# Tuning a nanobody against an S4 domain protein, swap by swap

The starting design was a nanobody (VHH) that sat across the strands and neighboring loops of its target, an RNA-binding S4 domain-containing protein from Acetobacteraceae. Every structure and binding outcome here was computed, and none was measured.

Target sequence: MAEGGEDRDWQRLDKWLWCARVAKTRAACSRMVEAGSVRINRQPTDKPHARLRPGDVLTLALGSPERGSVRIWRVLALGGRRGPASEARGLFEDLSAPPPSQQG

Starting nanobody: EVQLVESGGGLVQPGGSLTLSCAASGSLDGVLLLAWYRQAPGKKRELVAGIFDDGGTVYMDSVKGRFTISRDNAKNSVYLQMNSLRAEDTAVYYCAAFIFYGGDLTTYWGQGTLVTVSS

Modelled complex:
């Protein structure tokens, strides 16, 4: 992808995951994708270079499938850099959290 | 729009079995994931099991081998077969549906059904 280019509205999946602090290193993010742990919208992918755009919905099956850790995030922005955790939380919206009034 | 109604909860002895049912009103076209969550008193709601549109499944570690999620498209329903129940399985169980409408994901939750495992 173009480095910091303003003429693209997409980013490599592995880089975005790294900017969002899904794993500590970009290599670990790439390995997660290659292991089949990620879906873009409804389509599973094993390609770390898959194109991710604002508005896409990511499904992350973190840990083993047997452990049931699934996160469903809407991509809000592309990552410019791997910043602090507060900046990373601004890259996505968690769509799998129930409304607070229903958690009773 | 989709409404989810859970049923099948109740009081059961340890080692017993229950089948939870979740009937959906409305279309499940565009579904990403159908899931069962549970929430025990004083605990956060946690994923128990899920079934993706392509048939792939996911289970939390403590229920693997004991619980089975399944889907019946003709009845527009999702089931959780719970075997070998333990006291720690006591919780309110919620059905959830994560559905795409175009590019937007909408999440639906049921009202919950109580499962009590009492020794």
């Amino acid at each position: 992808m173009a480095e910091g280019g303003e003429d693209r509205d997409w980013q490599r999946l592995d880089k975005w995951l790294w900017c969002a602090r899904v794993a500590k290193t970009r290599a670990a993010c790439s390995r997660m994708v290659e292991a089949g742990s990620v879906r873009i919208n409804r389509q599973p992918t094993d390609k770390p270079h898959a194109r991710l755009r604002p508005g896409d919905v990511l499904t992350l099956a973190l840990g083993s499938p047997e452990r049931g850790s699934v996160r469903i995030w809407r991509v809000l922005a592309l990552g410019g850099r791997r910043g602090p955790a507060s900046e990373a939380r601004g890259l996505f919206e968690d769509l799998s959290a129930p409304p607070p009034s229903q958690q009773g | 729009e989709v409404q989810l109604v859970e049923s099948g909860g109740g009081l059961v002895q340890p080692g017993g079995s229950l089948t939870l049912s979740c009937a959906a009103s409305g279309s499940l076209d565009g579904v990403l994931l159908l899931a069962w969550y549970r929430q025990a008193p004083g605990k956060k709601r946690e994923l128990v099991a899920g079934i993706f549109d392509d048939g792939g499944t996911v289970y939390m570690d403590s229920v693997k081998g004991r619980f089975t999620i399944s889907r019946d498209n003709a009845k527009n329903s999702v089931y959780l077969q719970m075997n070998s129940l333990r006291a720690e399985d006591t919780a309110v169980y919620y059905c959830a549906a994560f559905i795409f409408y175009g590019g937007d994901l909408t999440t639906y939750w049921g009202q919950g059904t109580l499962v009590t495992v009492s020794s």

Residues are numbered sequentially along each chain, not by an antibody scheme.

The binder's CDR3 laid Phe98, Phe100 and Leu105 on a target surface that included Val57, Ile72 and Leu95, while its Asp104 formed a salt bridge with target Arg74. From CDR2, Phe52 and Asp54 both met target Arg39. Leu32 of CDR1 rested on target Arg42 and Ile72, and binder Leu47 and Val58 covered target Val70. Each trial changed the running best and was compared with it.

## Trial 1: G30D

Gly30, in the binder's CDR1, only grazed target Arg42. Predicted binding after G30D was weaker, and the starting design stayed. The variant could not be placed reliably on the target. An acid near an arginine sounds attractive, but the loop may depend on backbone angles that glycine reaches more easily.

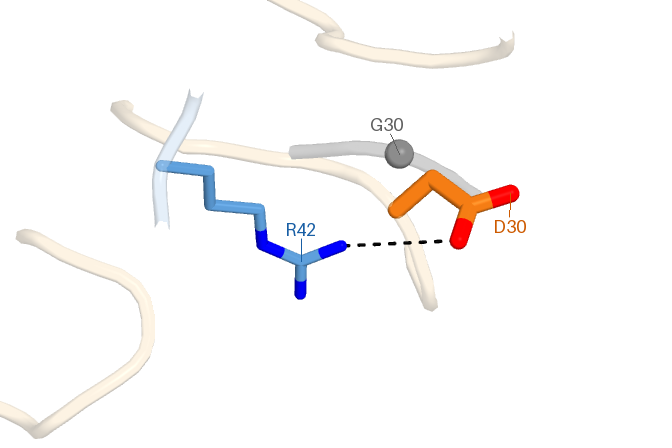
G30D near target Arg42, with the old side chain in gray, the new one in orange and target residues in blue. In every panel, a dashed line is a polar contact in that particular model; only those that persist from model to model count as bonds in the text.

## Trial 2: L105P

Leu105 in CDR3 lay against target Val57 and Leu95. L105P made predicted binding far weaker and was dropped. No dependable pose emerged. Proline shortens the hydrophobic reach, removes a backbone NH and constrains the loop, and any of these could have hurt.

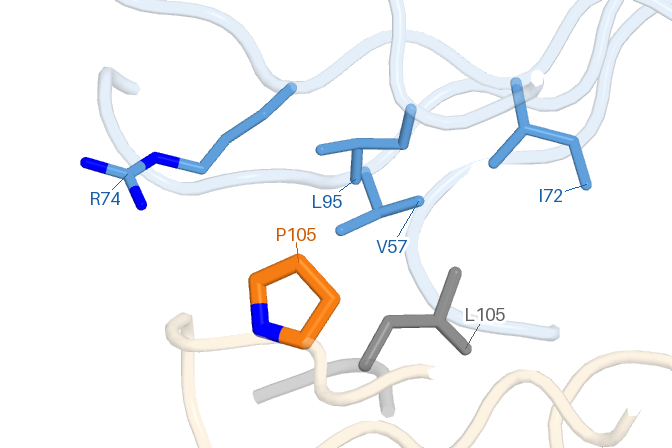
L105P with target Val57, Ile72, Arg74 and Leu95.

## Trial 3: F52Y

The ring of Phe52 in CDR2 rested on target Arg39 and Thr59. With F52Y, the complex was predicted to form less readily, so phenylalanine stayed. The variant's placement was uncertain. Tyrosine adds only a hydroxyl, which may have lacked room or a hydrogen-bond partner.

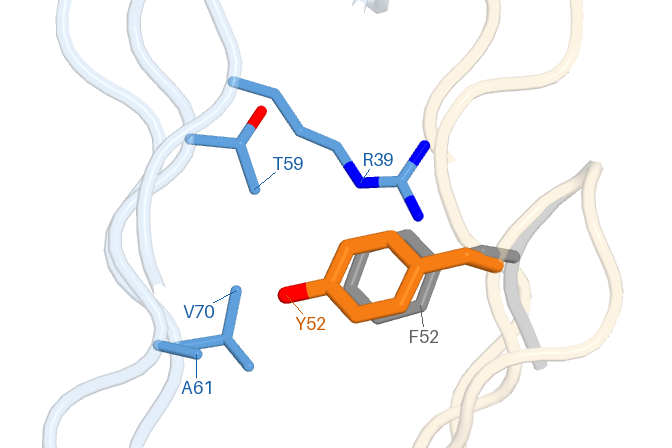
F52Y with target Arg39, Thr59, Ala61 and Val70.

## Trial 4: D53S + T107S

Asp53 in CDR2 brushed target Arg42, and Thr107 in CDR3 hydrogen-bonded to the backbone of target Leu95. Introducing D53S + T107S raised predicted binding, and the pair entered the running best.

Ser53 still only brushed Arg42, while Ser107 gave up the hydrogen bond and lightly touched target Ala97, Pro98 and Pro99. These contacts do not explain the gain, and neither swap can be credited alone.

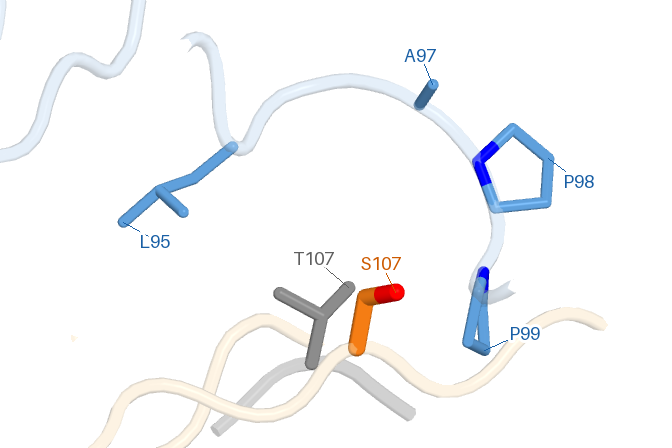
T107S with target Leu95, Ala97, Pro98 and Pro99.

## Trial 5: V31Y

Val31 in CDR1 made only glancing contact with target Arg42. In the predictions, V31Y appeared to compromise binding severely, and it was set aside. There was no trustworthy pose to inspect. Since valine contributed so little contact, the larger ring may have disturbed the shape of CDR1 itself.

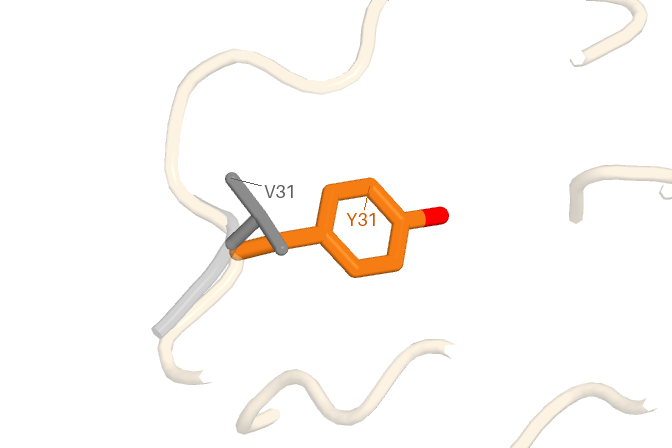
V31Y, with no target residue close enough to be drawn.

## Trial 6: L33Y

Leu33, also in CDR1, just reached target Ile72. The L33Y variant had far lower predicted affinity than the running best, so leucine stayed. Its position on the target was unresolved. A bulky ring with a polar tip might not fit the space that leucine occupied.

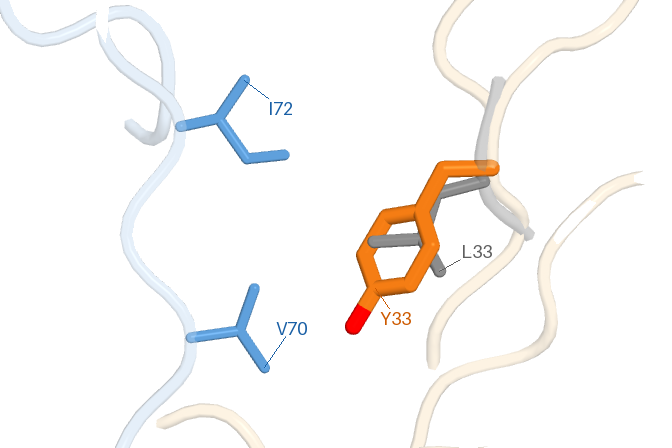
L33Y laid onto the earlier design's pose, with target Val70 and Ile72.

## Trial 7: F100Q

Phe100 in CDR3 pressed against target Arg42 and Val57. Modelled binding after F100Q was much weaker, and the swap was discarded. No reliable arrangement was found. A flexible, polar glutamine probably could not replace the broad nonpolar face of the ring.

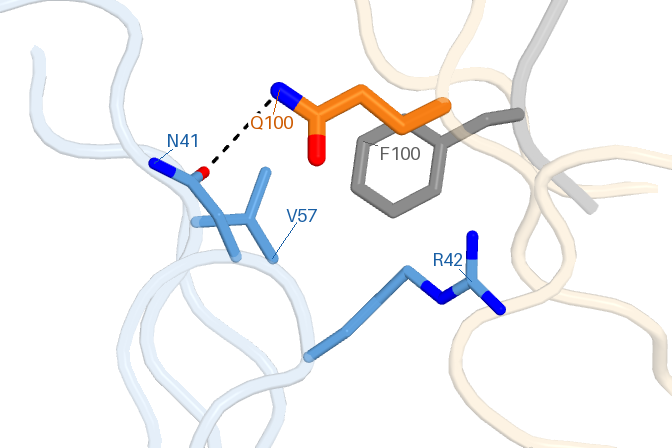
F100Q with target Asn41, Arg42 and Val57.

## Trial 8: L105F

This swap put an aromatic ring where binder Leu105 met target Val57 and Leu95. L105F made predicted binding far weaker, leaving the running best unchanged. The variant had no convincing pose. Phenylalanine is hydrophobic too, which suggests that size and shape mattered here as well.

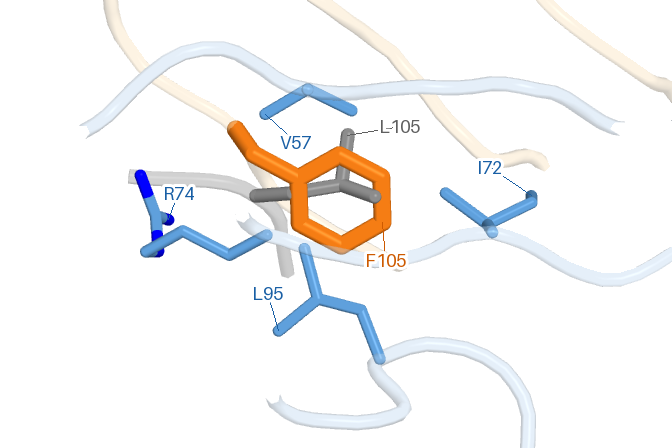
L105F with target Val57, Ile72, Arg74 and Leu95.

## Trial 9: G103R

Gly103 in CDR3 made a backbone hydrogen bond to target Arg74. With G103R, the complex was predicted to form more readily, and this became the running best.

Arg103 formed a salt bridge with target Asp56. The likely benefit was that a long, positive side chain reached an acid that glycine had no means of pairing with.

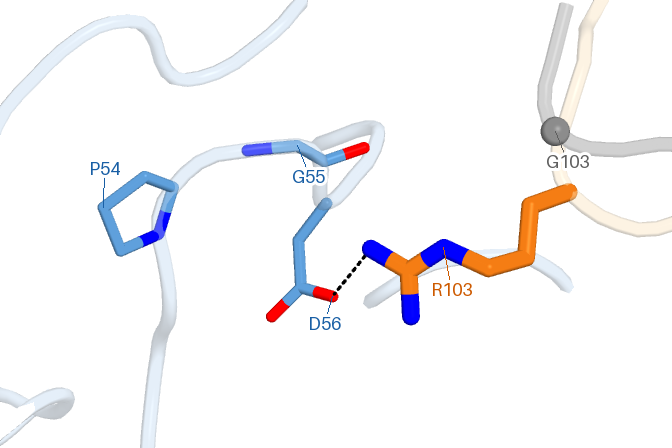
G103R with target Pro54, Gly55 and Asp56.

## Trial 10: L105S

Binder Leu105, still against target Val57 and Leu95, was exchanged for a small polar residue. Introducing L105S sharply lowered predicted binding, and leucine was retained. The complex could not be modelled with confidence. Serine probably left the nonpolar patch uncovered, so this swap, like proline and phenylalanine, pointed to a close fit around leucine.

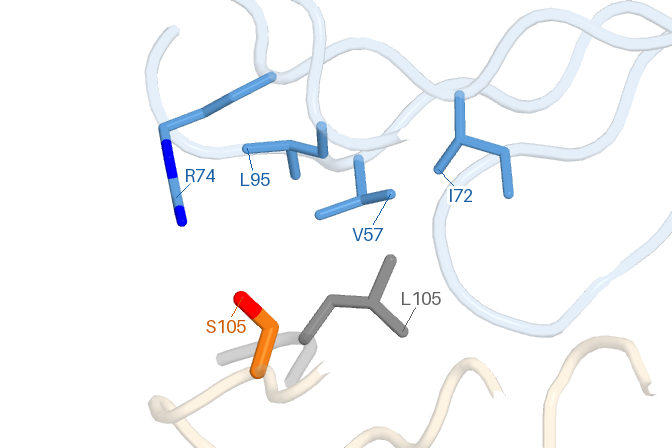
L105S laid onto the earlier design's pose, with target Val57, Ile72, Arg74 and Leu95.

## Trial 11: F100Y

In the running best, binder Phe100 contacted target Asn41, Arg42 and Val57. By the calculations, F100Y appeared to compromise binding badly, and it was not kept.

Tyr100 stayed against Asn41 and Arg42 and hydrogen-bonded to Asn41, but lost Val57. Elsewhere, binder Leu32 gained packing on target Arg42, and binder Leu33 on target Ile72. The added contacts did not compensate, perhaps because accommodating the hydroxyl drew the ring away from the hydrophobic valine.

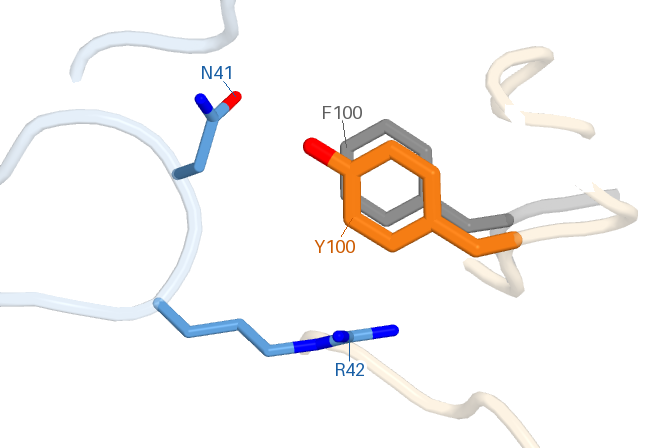
F100Y with target Asn41 and Arg42, the old binder laid onto the new pose.

## Trial 12: G56K

Gly56 in the binder's CDR2 had no consistent contact with the target. The G56K variant showed higher predicted affinity than the running best and replaced it.

Lys56 only skimmed target Arg39, itself positively charged, so the contacts do not account for the improvement. An effect on the conformation of CDR2 is one possibility.

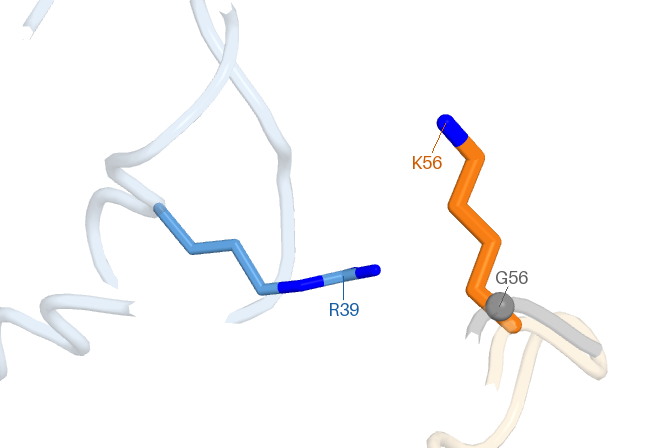
G56K with target Arg39.

## Trial 13: L32M + D104Y

Leu32 in CDR1 leaned on target Ile72, and Asp104 in CDR3 held its salt bridge with target Arg74. Computed binding after L32M + D104Y was weaker, and neither swap was carried forward.

Met32 kept the Ile72 contact, whereas Tyr104 found no lasting partner. The lost salt bridge is a plausible cause, although the two swaps were not tested separately.

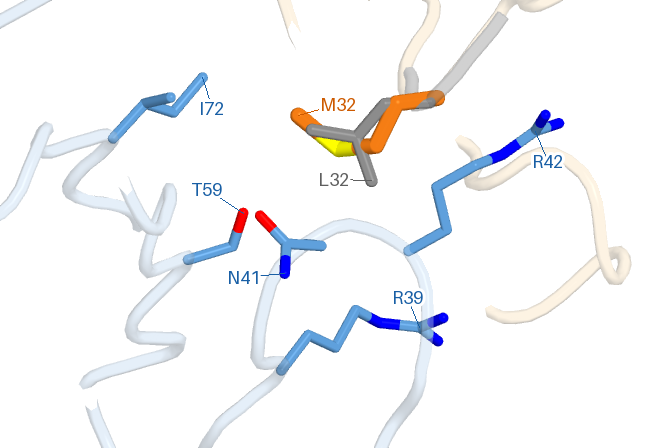
L32M with target Arg39, Asn41, Arg42, Thr59 and Ile72.

## Trial 14: F100A

Here binder Phe100, which covered target Asn41, Arg42 and Val57, became alanine. F100A made modelled binding much weaker and was rejected. The pose was uncertain, but a methyl group presumably could not span that surface. Together with glutamine and tyrosine, this suggested a need for a large, wholly nonpolar side chain.

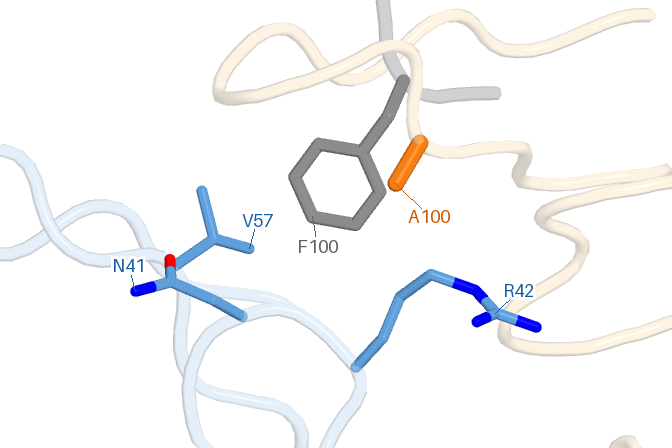
F100A with target Asn41, Arg42 and Val57.

## Trial 15: S107Q

Ser107 in CDR3 lightly touched target Leu95, Ala97 and Pro99. With S107Q, the complex was predicted to form about as readily, and the running best kept serine.

Gln107 hydrogen-bonded to the backbone of target Leu95 and Ala97, but binder Leu105 lost its packing on target Val57. The gain and the loss may have roughly cancelled.

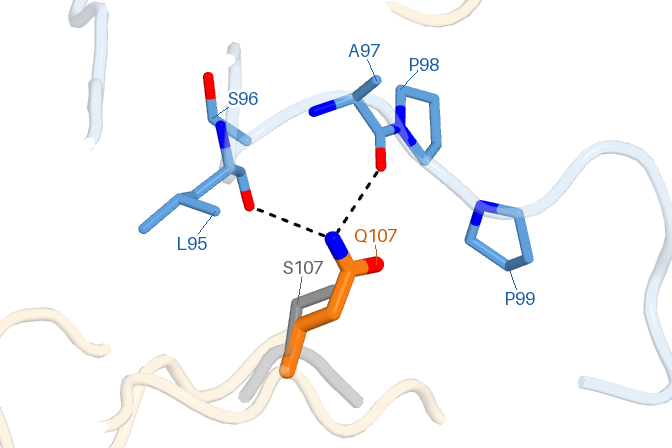
S107Q with target Leu95, Ser96, Ala97, Pro98 and Pro99.

## Trial 16: S107I

Binder Ser107, at the fringe of target Leu95, Ala97 and Pro99, next became a branched hydrophobic residue. Introducing S107I lowered predicted binding, so serine remained.

Ile107 settled against target Leu95, while the salt bridge from binder Asp104 to target Arg74 disappeared. Fitting the isoleucine may have shifted CDR3 at the expense of a more valuable interaction.

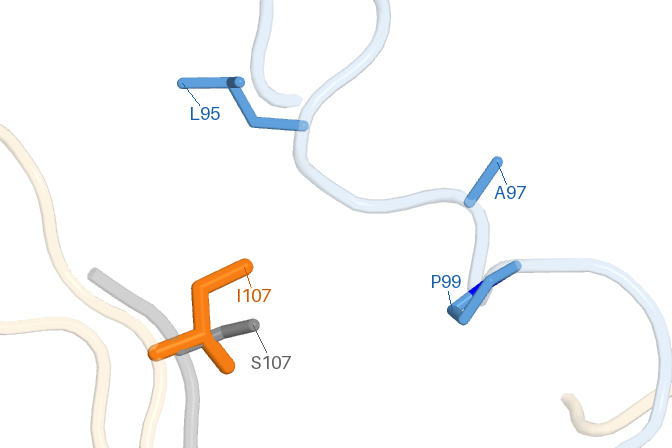
S107I with target Leu95, Ala97 and Pro99.

## Trial 17: F52E

Binder Phe52 lay against target Arg39 and Thr59, and this swap put an acid there. In the predictions, F52E appeared to compromise binding heavily, and it was dropped.

Glu52 formed a salt bridge with Arg39, but the ring's packing was gone. Binder Asp54 already paired with that arginine, so a second acid probably added little. As with F52Y, the site seemed to prefer a plain nonpolar ring.

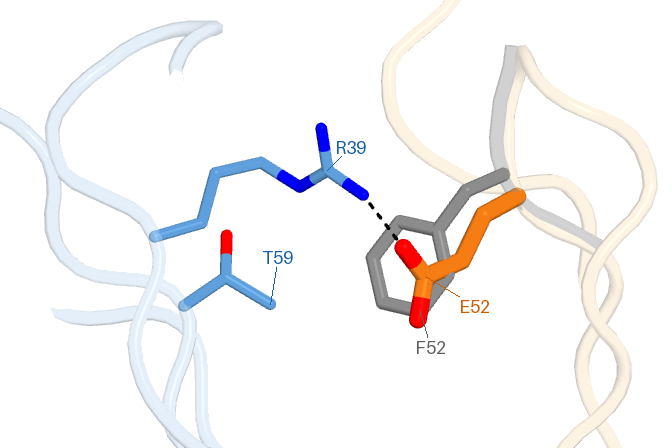
F52E with target Arg39 and Thr59.

## Trial 18: D54Y

Asp54 in CDR2 formed a salt bridge with target Arg39. Predicted affinity for the D54Y variant was far below that of the running best, and aspartate stayed.

Tyr54 lay against Arg39, while binder Phe52 lost that arginine and gained target Val70. Binder Arg45 also picked up target Ala97. The swap probably cost both the charge pair and the neighboring ring's seat on Arg39.

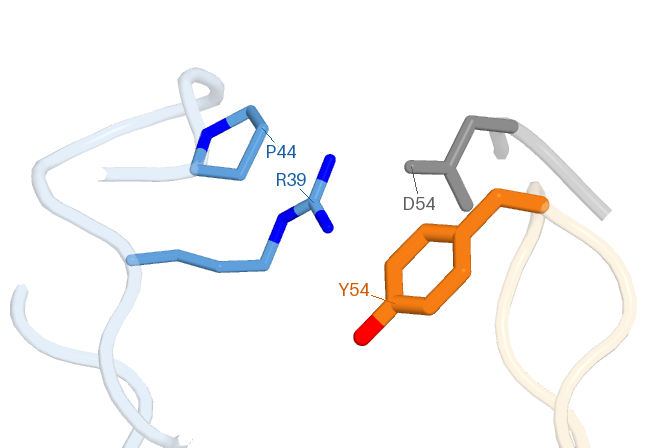
D54Y with target Arg39 and Pro44.

## Trial 19: S107M

Binder Ser107, loosely touching target Leu95, Ala97 and Pro99, was exchanged for a long, flexible methionine. Predicted binding after S107M was weaker, and the running best stood.

Met107 rested on target Ser96, a contact that does not itself explain the decline. Taken with isoleucine and glutamine, it suggested that a polar side chain better suited this stretch of target backbone.

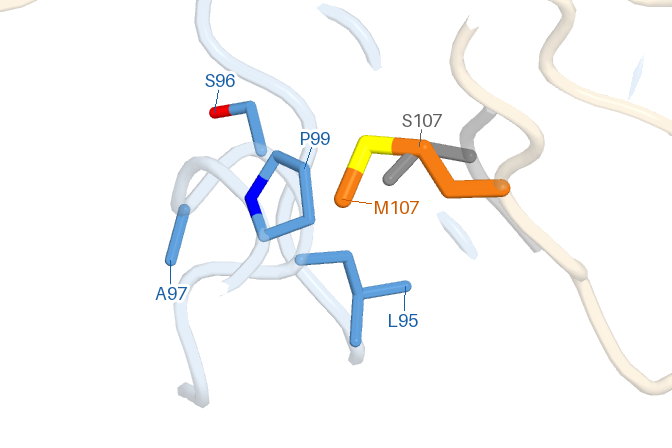
S107M with target Leu95, Ser96, Ala97 and Pro99.

## The overall best design

The best design came from trial 12 and carried D53S + G56K + G103R + T107S. Its predicted binding was far better than that of the start, and its interface was modelled with moderate confidence.

Final nanobody: EVQLVESGGGLVQPGGSLTLSCAASGSLDGVLLLAWYRQAPGKKRELVAGIFSDGKTVYMDSVKGRFTISRDNAKNSVYLQMNSLRAEDTAVYYCAAFIFYGRDLTSYWGQGTLVTVSS

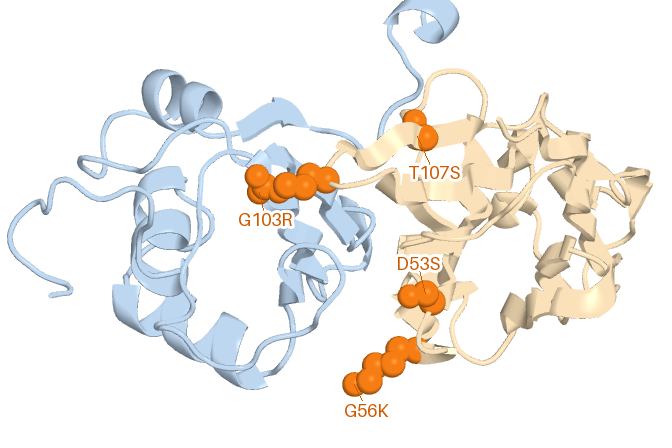
The whole final complex, with the target in pale blue, the binder in pale orange and the side chains that differ from the start as orange spheres.

## What this target wants from a binder

The predictions favored a closely fitted nonpolar center: binder Phe100 and Leu105 around target Val57, and binder Phe52 on target Arg39 and Thr59. Every replacement tried at those positions fared worse, even the mild step from phenylalanine to tyrosine. Binder Leu47, Val58, Phe98 and Trp109 added packing but were never varied.

Around that center, they favored complementary charges. Binder Asp54 paired with target Arg39, and binder Arg103 reached target Asp56 while keeping its backbone hydrogen bond to target Arg74. Binder Asp104 also paired with Arg74 and is probably worth keeping, though it was never changed alone.

At the binder's edges, the predictions favored lysine at 56 and serines at 53 and 107, the serines having been introduced only as a pair. Glutamine did about as well at 107. They argued against hydrophobic side chains at 107, tyrosine at 31 or 33, aspartate at 30, and giving up established packing or a salt bridge for a new contact.